The site on the ribosomal silencing factor RsfS posed a problem of mixed chemistry: aromatic and aliphatic side chains lay among charged groups and exposed loop backbone, so a binder had to cover greasy surface while accommodating its polar neighbors. Nothing was tested at the bench; all structures and effects on binding were computed.

The target sequence was: MTSREMAQKVAELLDSKKAKEITAIEIRDLTTIGDYFVIASGGSNAQVKALSDAVEEGMTALGFEPRRIEGYQSAMWIVLDYYDVIVHIFLDQTREFYSLERLWADAPRVDLGLKTD

The starting minibinder, of 82 residues, was: GFRINTAEPLAAFARFLKEFVDLAERRGAPDILLEATVERAEKVVRRWEEREARGELDEESRAALEALRSPARRIREIVERR

Folding the sequences together gives this model.
């Protein structure tokens, strides 16, 4: 599975659990940390945890384990590090404060073929 | 366009990086993001310093590069202390 295909699978898992504002950006030319950020939001700490659990469960079923998970307990900003794909799941207001899209504004946006409801 | 190749996007990056570093010092940030951000910030600084050494910066670009230096150093310090 390529890193692009992995990013798409993560986005599909997030979409299946009704994550908001799912955005993928390509970072491979800007940093060596990974190839993609996949960014999404939830409206409550409980939803943020549920989104994280859904990504982890779906990725484990595909044979992938994260290198690390950060921020799970507070669930204001959970990061799942799948090596080439870094997943960011924000509580809505936390996303507004940090605004990763502005900090990484020069990263290409990626169309992962998601269907929105 | 997408690249930090003129004064305006350089100044915007410096401002956003400063805002991010201010928040990271007060509230923290995930290690992987700090590592990614410091590497990128240092690459931008090096690229623009090479242009400065070649005499290619106008006043706006020089001011933007100066504005970038401090937050770039600050985020490296955060990463090194973790």
């Amino acid at each position: 599975m390529t890193s692009r295909e992995m990013a798409q699978k993560v986005a599909e898992l997030l979409d299946s659990k009704k994550a908001k504002e799912i955005t993928a950006i390509e970072i491979r030319d800007l940093t060596t940390i990974g190839d993609y950020f996949v960014i999404a939001s939830g409206g409550s700490n409980a939803q943020v945890k549920a989104l994280s659990d859904a990504v982890e469960e779906g990725m484990t079923a595909l044979g992938f384990e994260p290198r690390r998970i950060e921020g799970y307990q507070s669930a204001m900003w959970i990061v799942l590090d799948y090596y080439d794909v870094i997943v960011h799941i924000f509580l809505d207001q936390t996303r507004e404060f940090y605004s990763l899209e502005r900090l990484w504004a020069d990263a290409p946006r990626v169309d992962l073929g998601l269907k929105t409801d | 366009g997408f690249r930090i190749n003129t004064a305006e996007p350089l100044a915007a990056f410096a401002r956003f990086l400063k805002e991010f570093v201010d928040l990271a010092e007060r509230r923290g940030a995930p290690d992987i993001l700090l590592e990614a951000t410091v590497e990128r910030a240092e690459k931008v600084v090096r690229r623009w310093e090479e242009r400065e050494a070649r005499g290619e910066l106008d006043e706006e670009s020089r001011a933007a590069l100066e504005a970038l230096r401090s937050p770039a150093r600050r985020i490296r310090e955060i990463v090194e202390r973790r």

The binder's first helix lay against target F97, Y98, R102 and L103. The following loop and second helix crossed the target's strands and reached its T31, W104 and D106.

In step 1, the P30D mutant looked like a large setback for predicted binding. The binder's loop proline had rested on target W77 and V79, whereas the variant could not be placed reliably. A carboxylate was probably ill suited to that nonpolar patch.

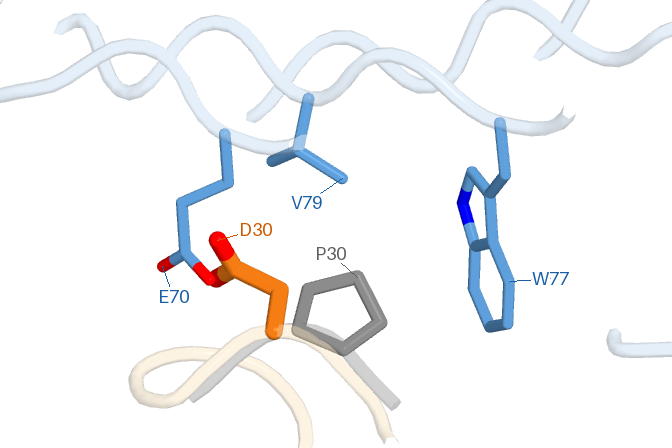
P30D overlaid on the earlier pose near target E70, W77 and V79, with the old side chain gray, the new one orange and target residues blue. Only one of the repeated predictions is pictured each time, with dashes for its possible hydrogen bonds; a bond that most other predictions lack is treated as absent in the text.

In step 2, the I32Y variant, modelled with the target, was seemingly a much weaker binder. The isoleucine had nestled among target I33, R68, D81 and I86; with tyrosine, no dependable binding mode emerged. The ring may have been too bulky for this space.

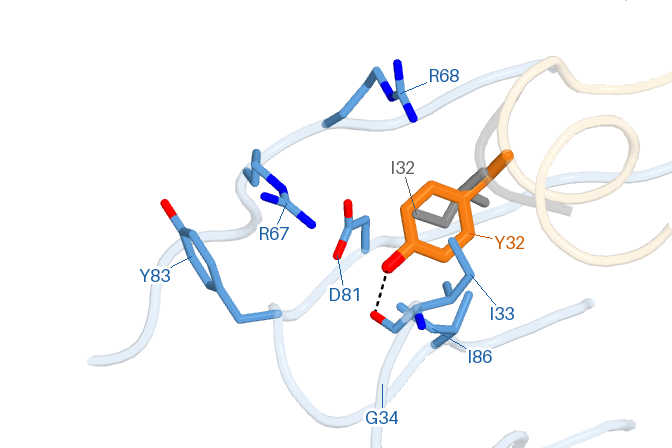
I32Y among target I33, R68, D81 and I86.

In step 3, P30I/D31Y/I32F was predicted to strongly disfavor complex formation. Binder I30 and F32 kept much of the earlier packing, but Y31 lost the backbone hydrogen bond to target E70, which F32 now made, and binder L33 left target F37. No single mutation could be blamed.

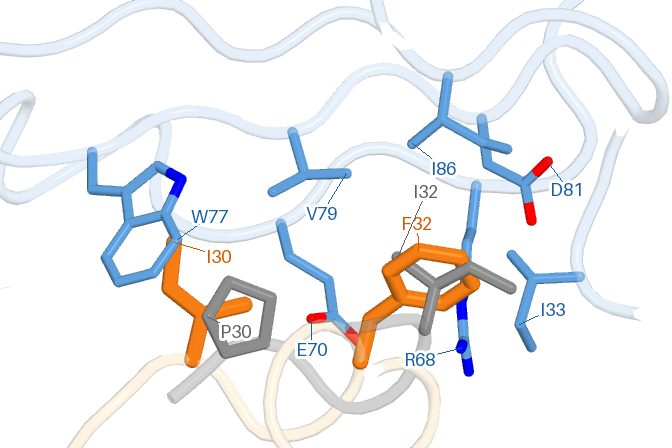
I32F and P30I with target I33, R68, E70, W77 and V79.

Computed binding after K43R, in step 4, was about the same. The lysine had only grazed target D29 and L30, while arginine hydrogen-bonded to the D29 backbone. That bond brought no evident benefit, and the starting design was retained.

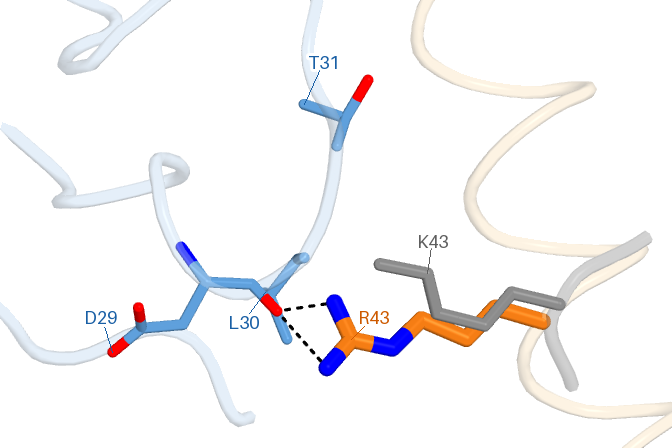
K43R beside target D29, L30 and T31.

Introducing R40H in step 5 greatly raised predicted affinity. The arginine, in the second helix, had contacted target W104, hydrogen-bonded to the L103 backbone and formed a salt bridge with D106. Histidine lay against both L30 and W104 of the target and hydrogen-bonded to D106, suggesting that its compact ring combined a snug fit with a polar anchor. This variant became the best design so far.

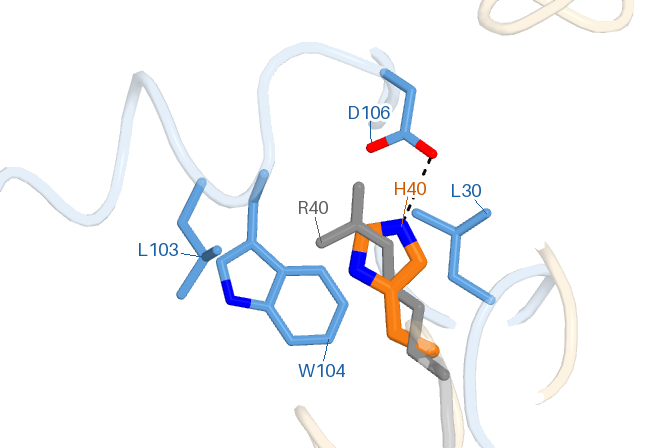
R40H with target L30, L103, W104 and D106.

In step 6, I32V/H40K/K43R within the binding region had a roughly neutral influence on modelled binding and was not kept. Valine stayed against target R68 and I86, lysine contacted W104 and formed a salt bridge with D106, and arginine leaned on L30. Together they apparently preserved the chemistry of the residues they replaced.

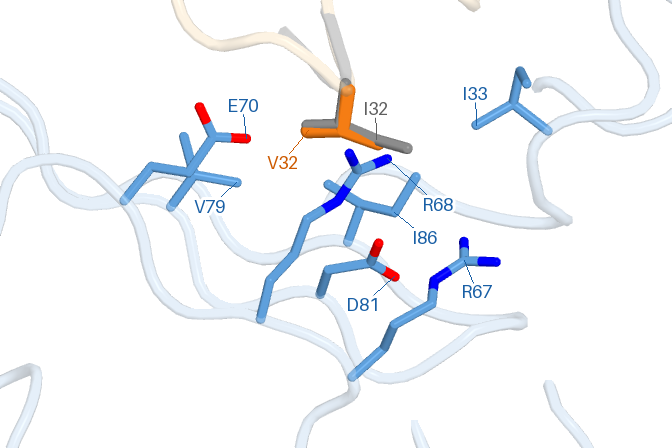
I32V among target I33, R68, E70, V79 and I86.

The L33T mutant of step 7 looked like a move backward in the predictions. The leucine had been seated among target F37, W77, H88 and L100. With threonine, the binder adopted a different pose, in which its T33 hydrogen-bonded to target D106. Lost nonpolar packing may have mattered in this sequence background.

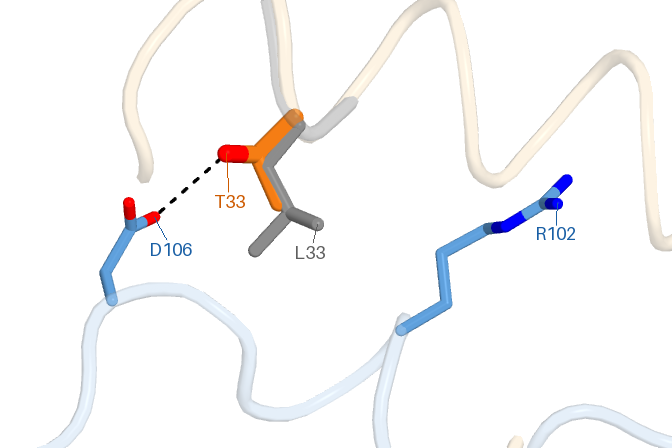
L33T near target R102 and D106, with the old binder overlaid on the new pose.

In step 8, the modelled E39V variant seemed no different as a binder. Valine gave up the glutamate's hydrogen bonds to target T31 and T32 but still touched T31, to which the backbone of binder A36 now bonded. The glutamate's bonds appeared dispensable, though the mutation was set aside.

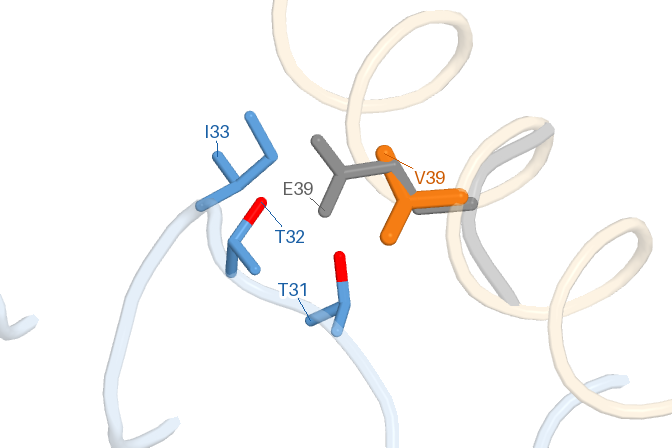
E39V beside target T31, T32 and I33.

In step 9, G28Y/I32N/K43W was expected to disfavor complex formation heavily. Binder Y28 kept the backbone bond to target Y98 and added a hydrogen bond to E70, while binder W43 traded a bond to the target D29 backbone for contact with L30. Binder N32 bonded to target D81 but left I33, R68 and I86, a plausible cost that was not isolated.

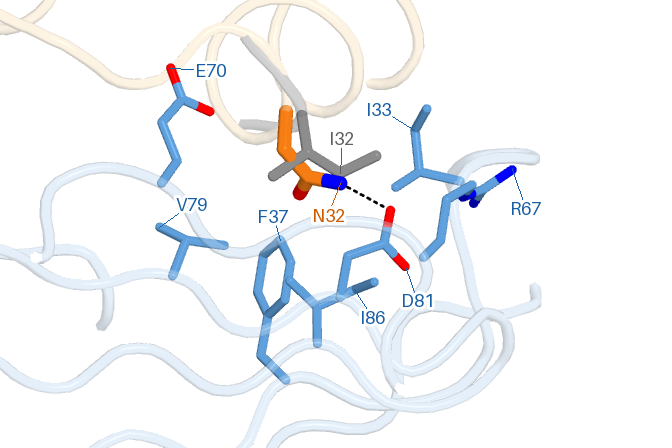
I32N among target I33, V79, D81 and I86.

Predicted binding after A29I, in step 10, was essentially unchanged. The loop alanine had scarcely reached target W77, whereas isoleucine lay on both W77 and Y98. However, binder F20 and G28 lost their contacts with Y98, perhaps cancelling the gain.

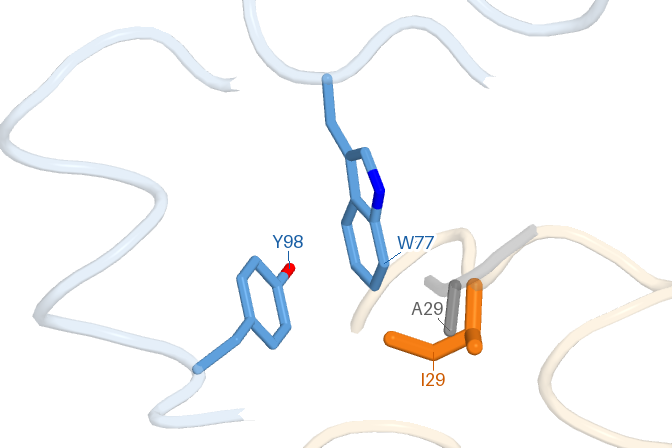
A29I with target W77 and Y98.

Introducing H40Q in step 11 sharply lowered computed affinity. Glutamine remained on target W104 but lost the contact with L30 and the hydrogen bond to D106, and the salt bridge from binder E19 to target R102 also disappeared. Polarity alone seemed insufficient at position 40.

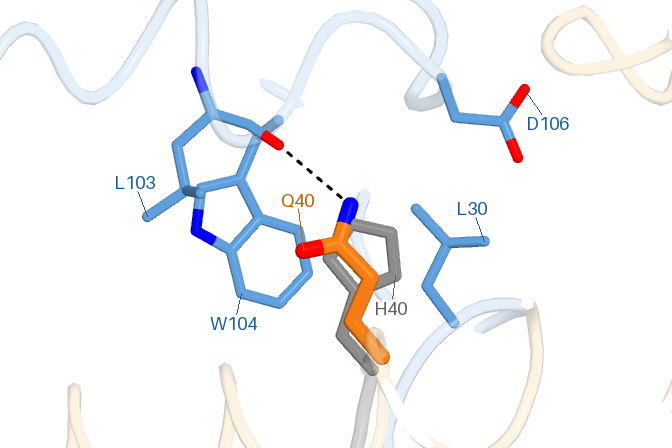
H40Q with target L30, L103, W104 and D106.

In step 12, R27E/H40Y/S61Y strongly disfavored modelled binding. Binder E27 lost the arginine's contact with target F97, and binder Y40 lay against target L30, W104 and D106 without the histidine's hydrogen bond. Position 61, in the third helix, made no lasting contact before or after. Either loss could have contributed.

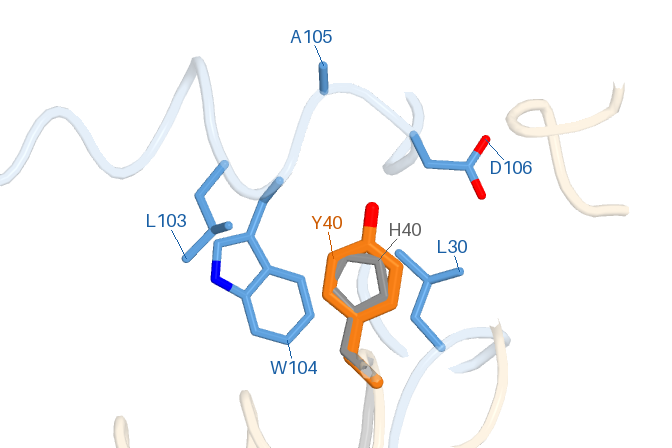
H40Y with target L30, W104 and D106.

The F16N/L33T/E39V mutant of step 13 looked like an improvement in predicted binding. In the first helix, N16 kept the phenylalanine's contacts with target R102 and L103 and added a hydrogen bond to R102. Binder T33 held target W77 and H88 but not F37 or L100, and binder V39 rested on target T31. Binder F2 also gained a backbone-to-backbone bond with target A105. Alone, L33T had hurt and E39V had been neutral, but F16N was never tried singly, so the gain belonged to the combination. All three joined R40H in the best design so far.

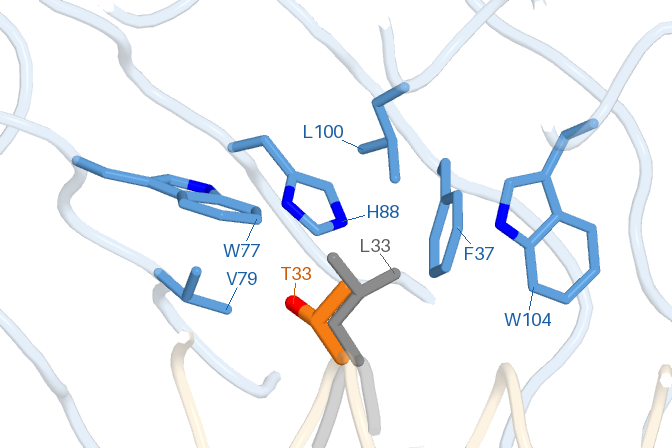
L33T among target F37, W77, H88 and L100.

In step 14, the G1H/I32Q/H40M variant appeared a far weaker binder when modelled. Binder H1 had no stable contact, and Q32 kept most of the isoleucine's neighbors. Methionine covered target L30 and W104 but made no hydrogen bond to D106. That loss, or an amide placed against target V79 and I86, may have been responsible.

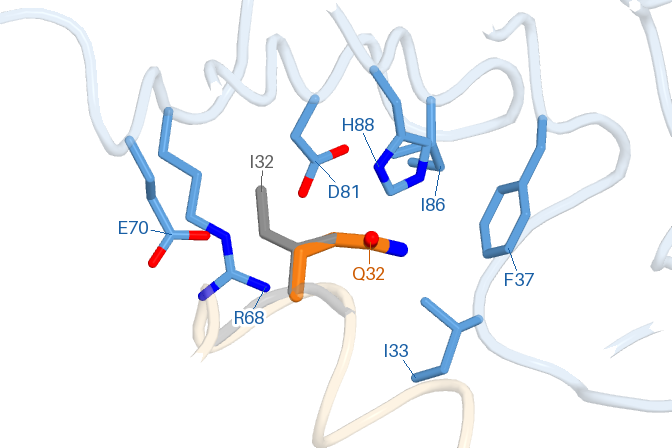
I32Q among target R68, E70, D81 and I86.

In step 15, I4V/V39A/H40E was computed to disfavor complex formation markedly. Binder V4 lost touch with target D106, while binder A39 still reached target T31. Of the histidine's partners, glutamate kept only W104, and its charge was probably unwelcome near D106.

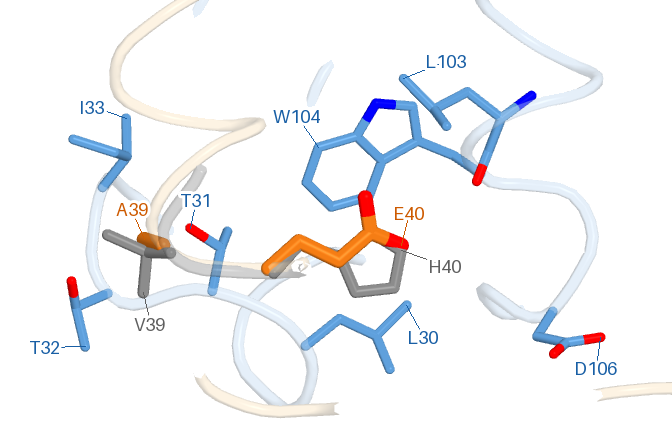
H40E and V39A with target L30, T31, W104 and D106.

Predicted binding after R27K/D31E/H40F, in step 16, was much weaker. Lysine preserved the contact with target F97, and glutamate the backbone bond to target E70. Phenylalanine covered target L30 and W104 but could not hydrogen-bond to D106, making it a suspect rather than a proven cause.

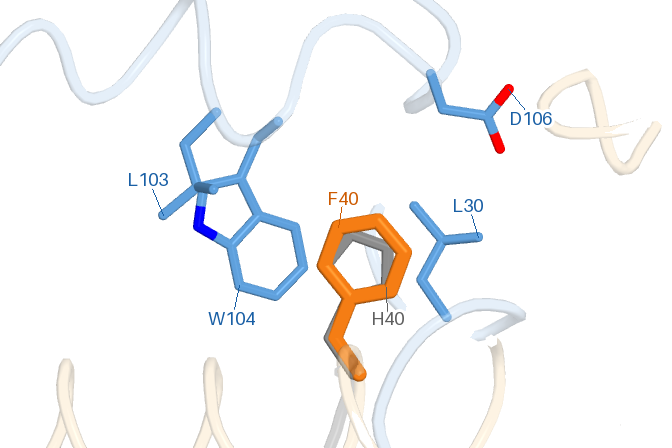
H40F with target L30, L103, W104 and D106.

Introducing R27W in step 17 left expected affinity about where it was, and the mutation was not adopted. Tryptophan lay on target F97 as arginine had, so this end of the first helix seemed to accept either surface.

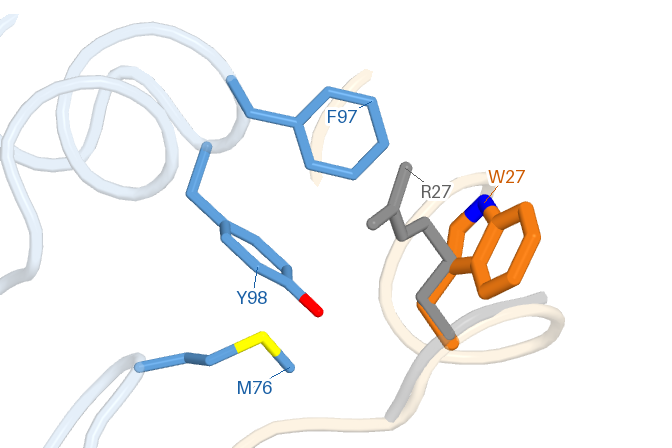
R27W near target M76, F97 and Y98.

In step 18, H40R, which restored the original residue, disfavored predicted binding. Arginine contacted target L30 and W104 and formed a salt bridge with D106, so its own contacts did not explain the decline. Binder F2 and I4 lost their hold on target A105 and D106, respectively, possibly because the longer side chain crowded them.

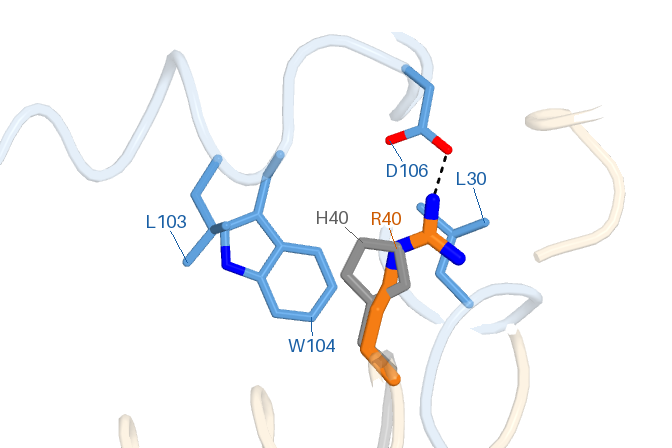
H40R with target L30, L103, W104 and D106.

The best design overall came from step 13. It carried F16N/L33T/E39V/R40H, had a confidently modelled interface and was predicted to bind far better than the start.

Its sequence was: GFRINTAEPLAAFARNLKEFVDLAERRGAPDITLEATVVHAEKVVRRWEEREARGELDEESRAALEALRSPARRIREIVERR

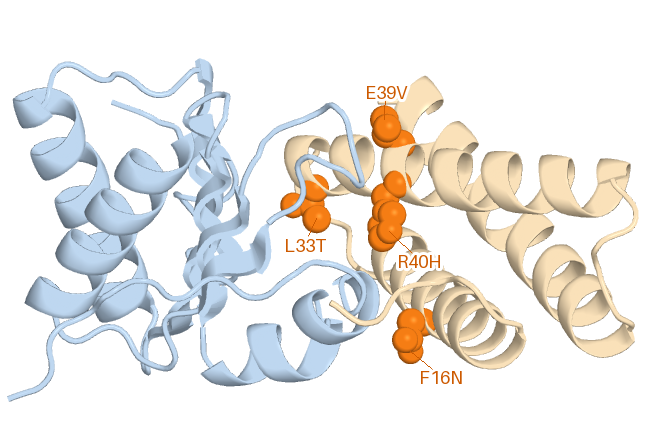
The final complex, with the target pale blue, the binder pale orange and side chains that differ from the start as orange spheres.

Taken together, the predictions favored histidine at binder position 40, lying against target L30 and W104 and hydrogen-bonded to D106. Every variant lacking a polar bond from this position to D106 fared much worse, although most carried other mutations. Such a bond was not the whole explanation: lysine was tolerated in one combination, yet arginine fell short of histidine.

Over the target's strands, the predictions favored proline at binder position 30, on target W77 and V79, and a branched aliphatic residue at 32, with the neighboring backbone bonded to target E70. The first helix of the best design covered target F97, Y98 and L103 with largely nonpolar contacts and met R102 with binder N16 and E19. Binder N16 and T33 were favored only as a set with V39, while positions 27, 29, 39 and 43 each tolerated a single substitution. The changes to avoid were aspartate at 30, aromatic and probably amide side chains at 32, threonine at 33 on its own, and any residue at 40 that gave up the bond to target D106.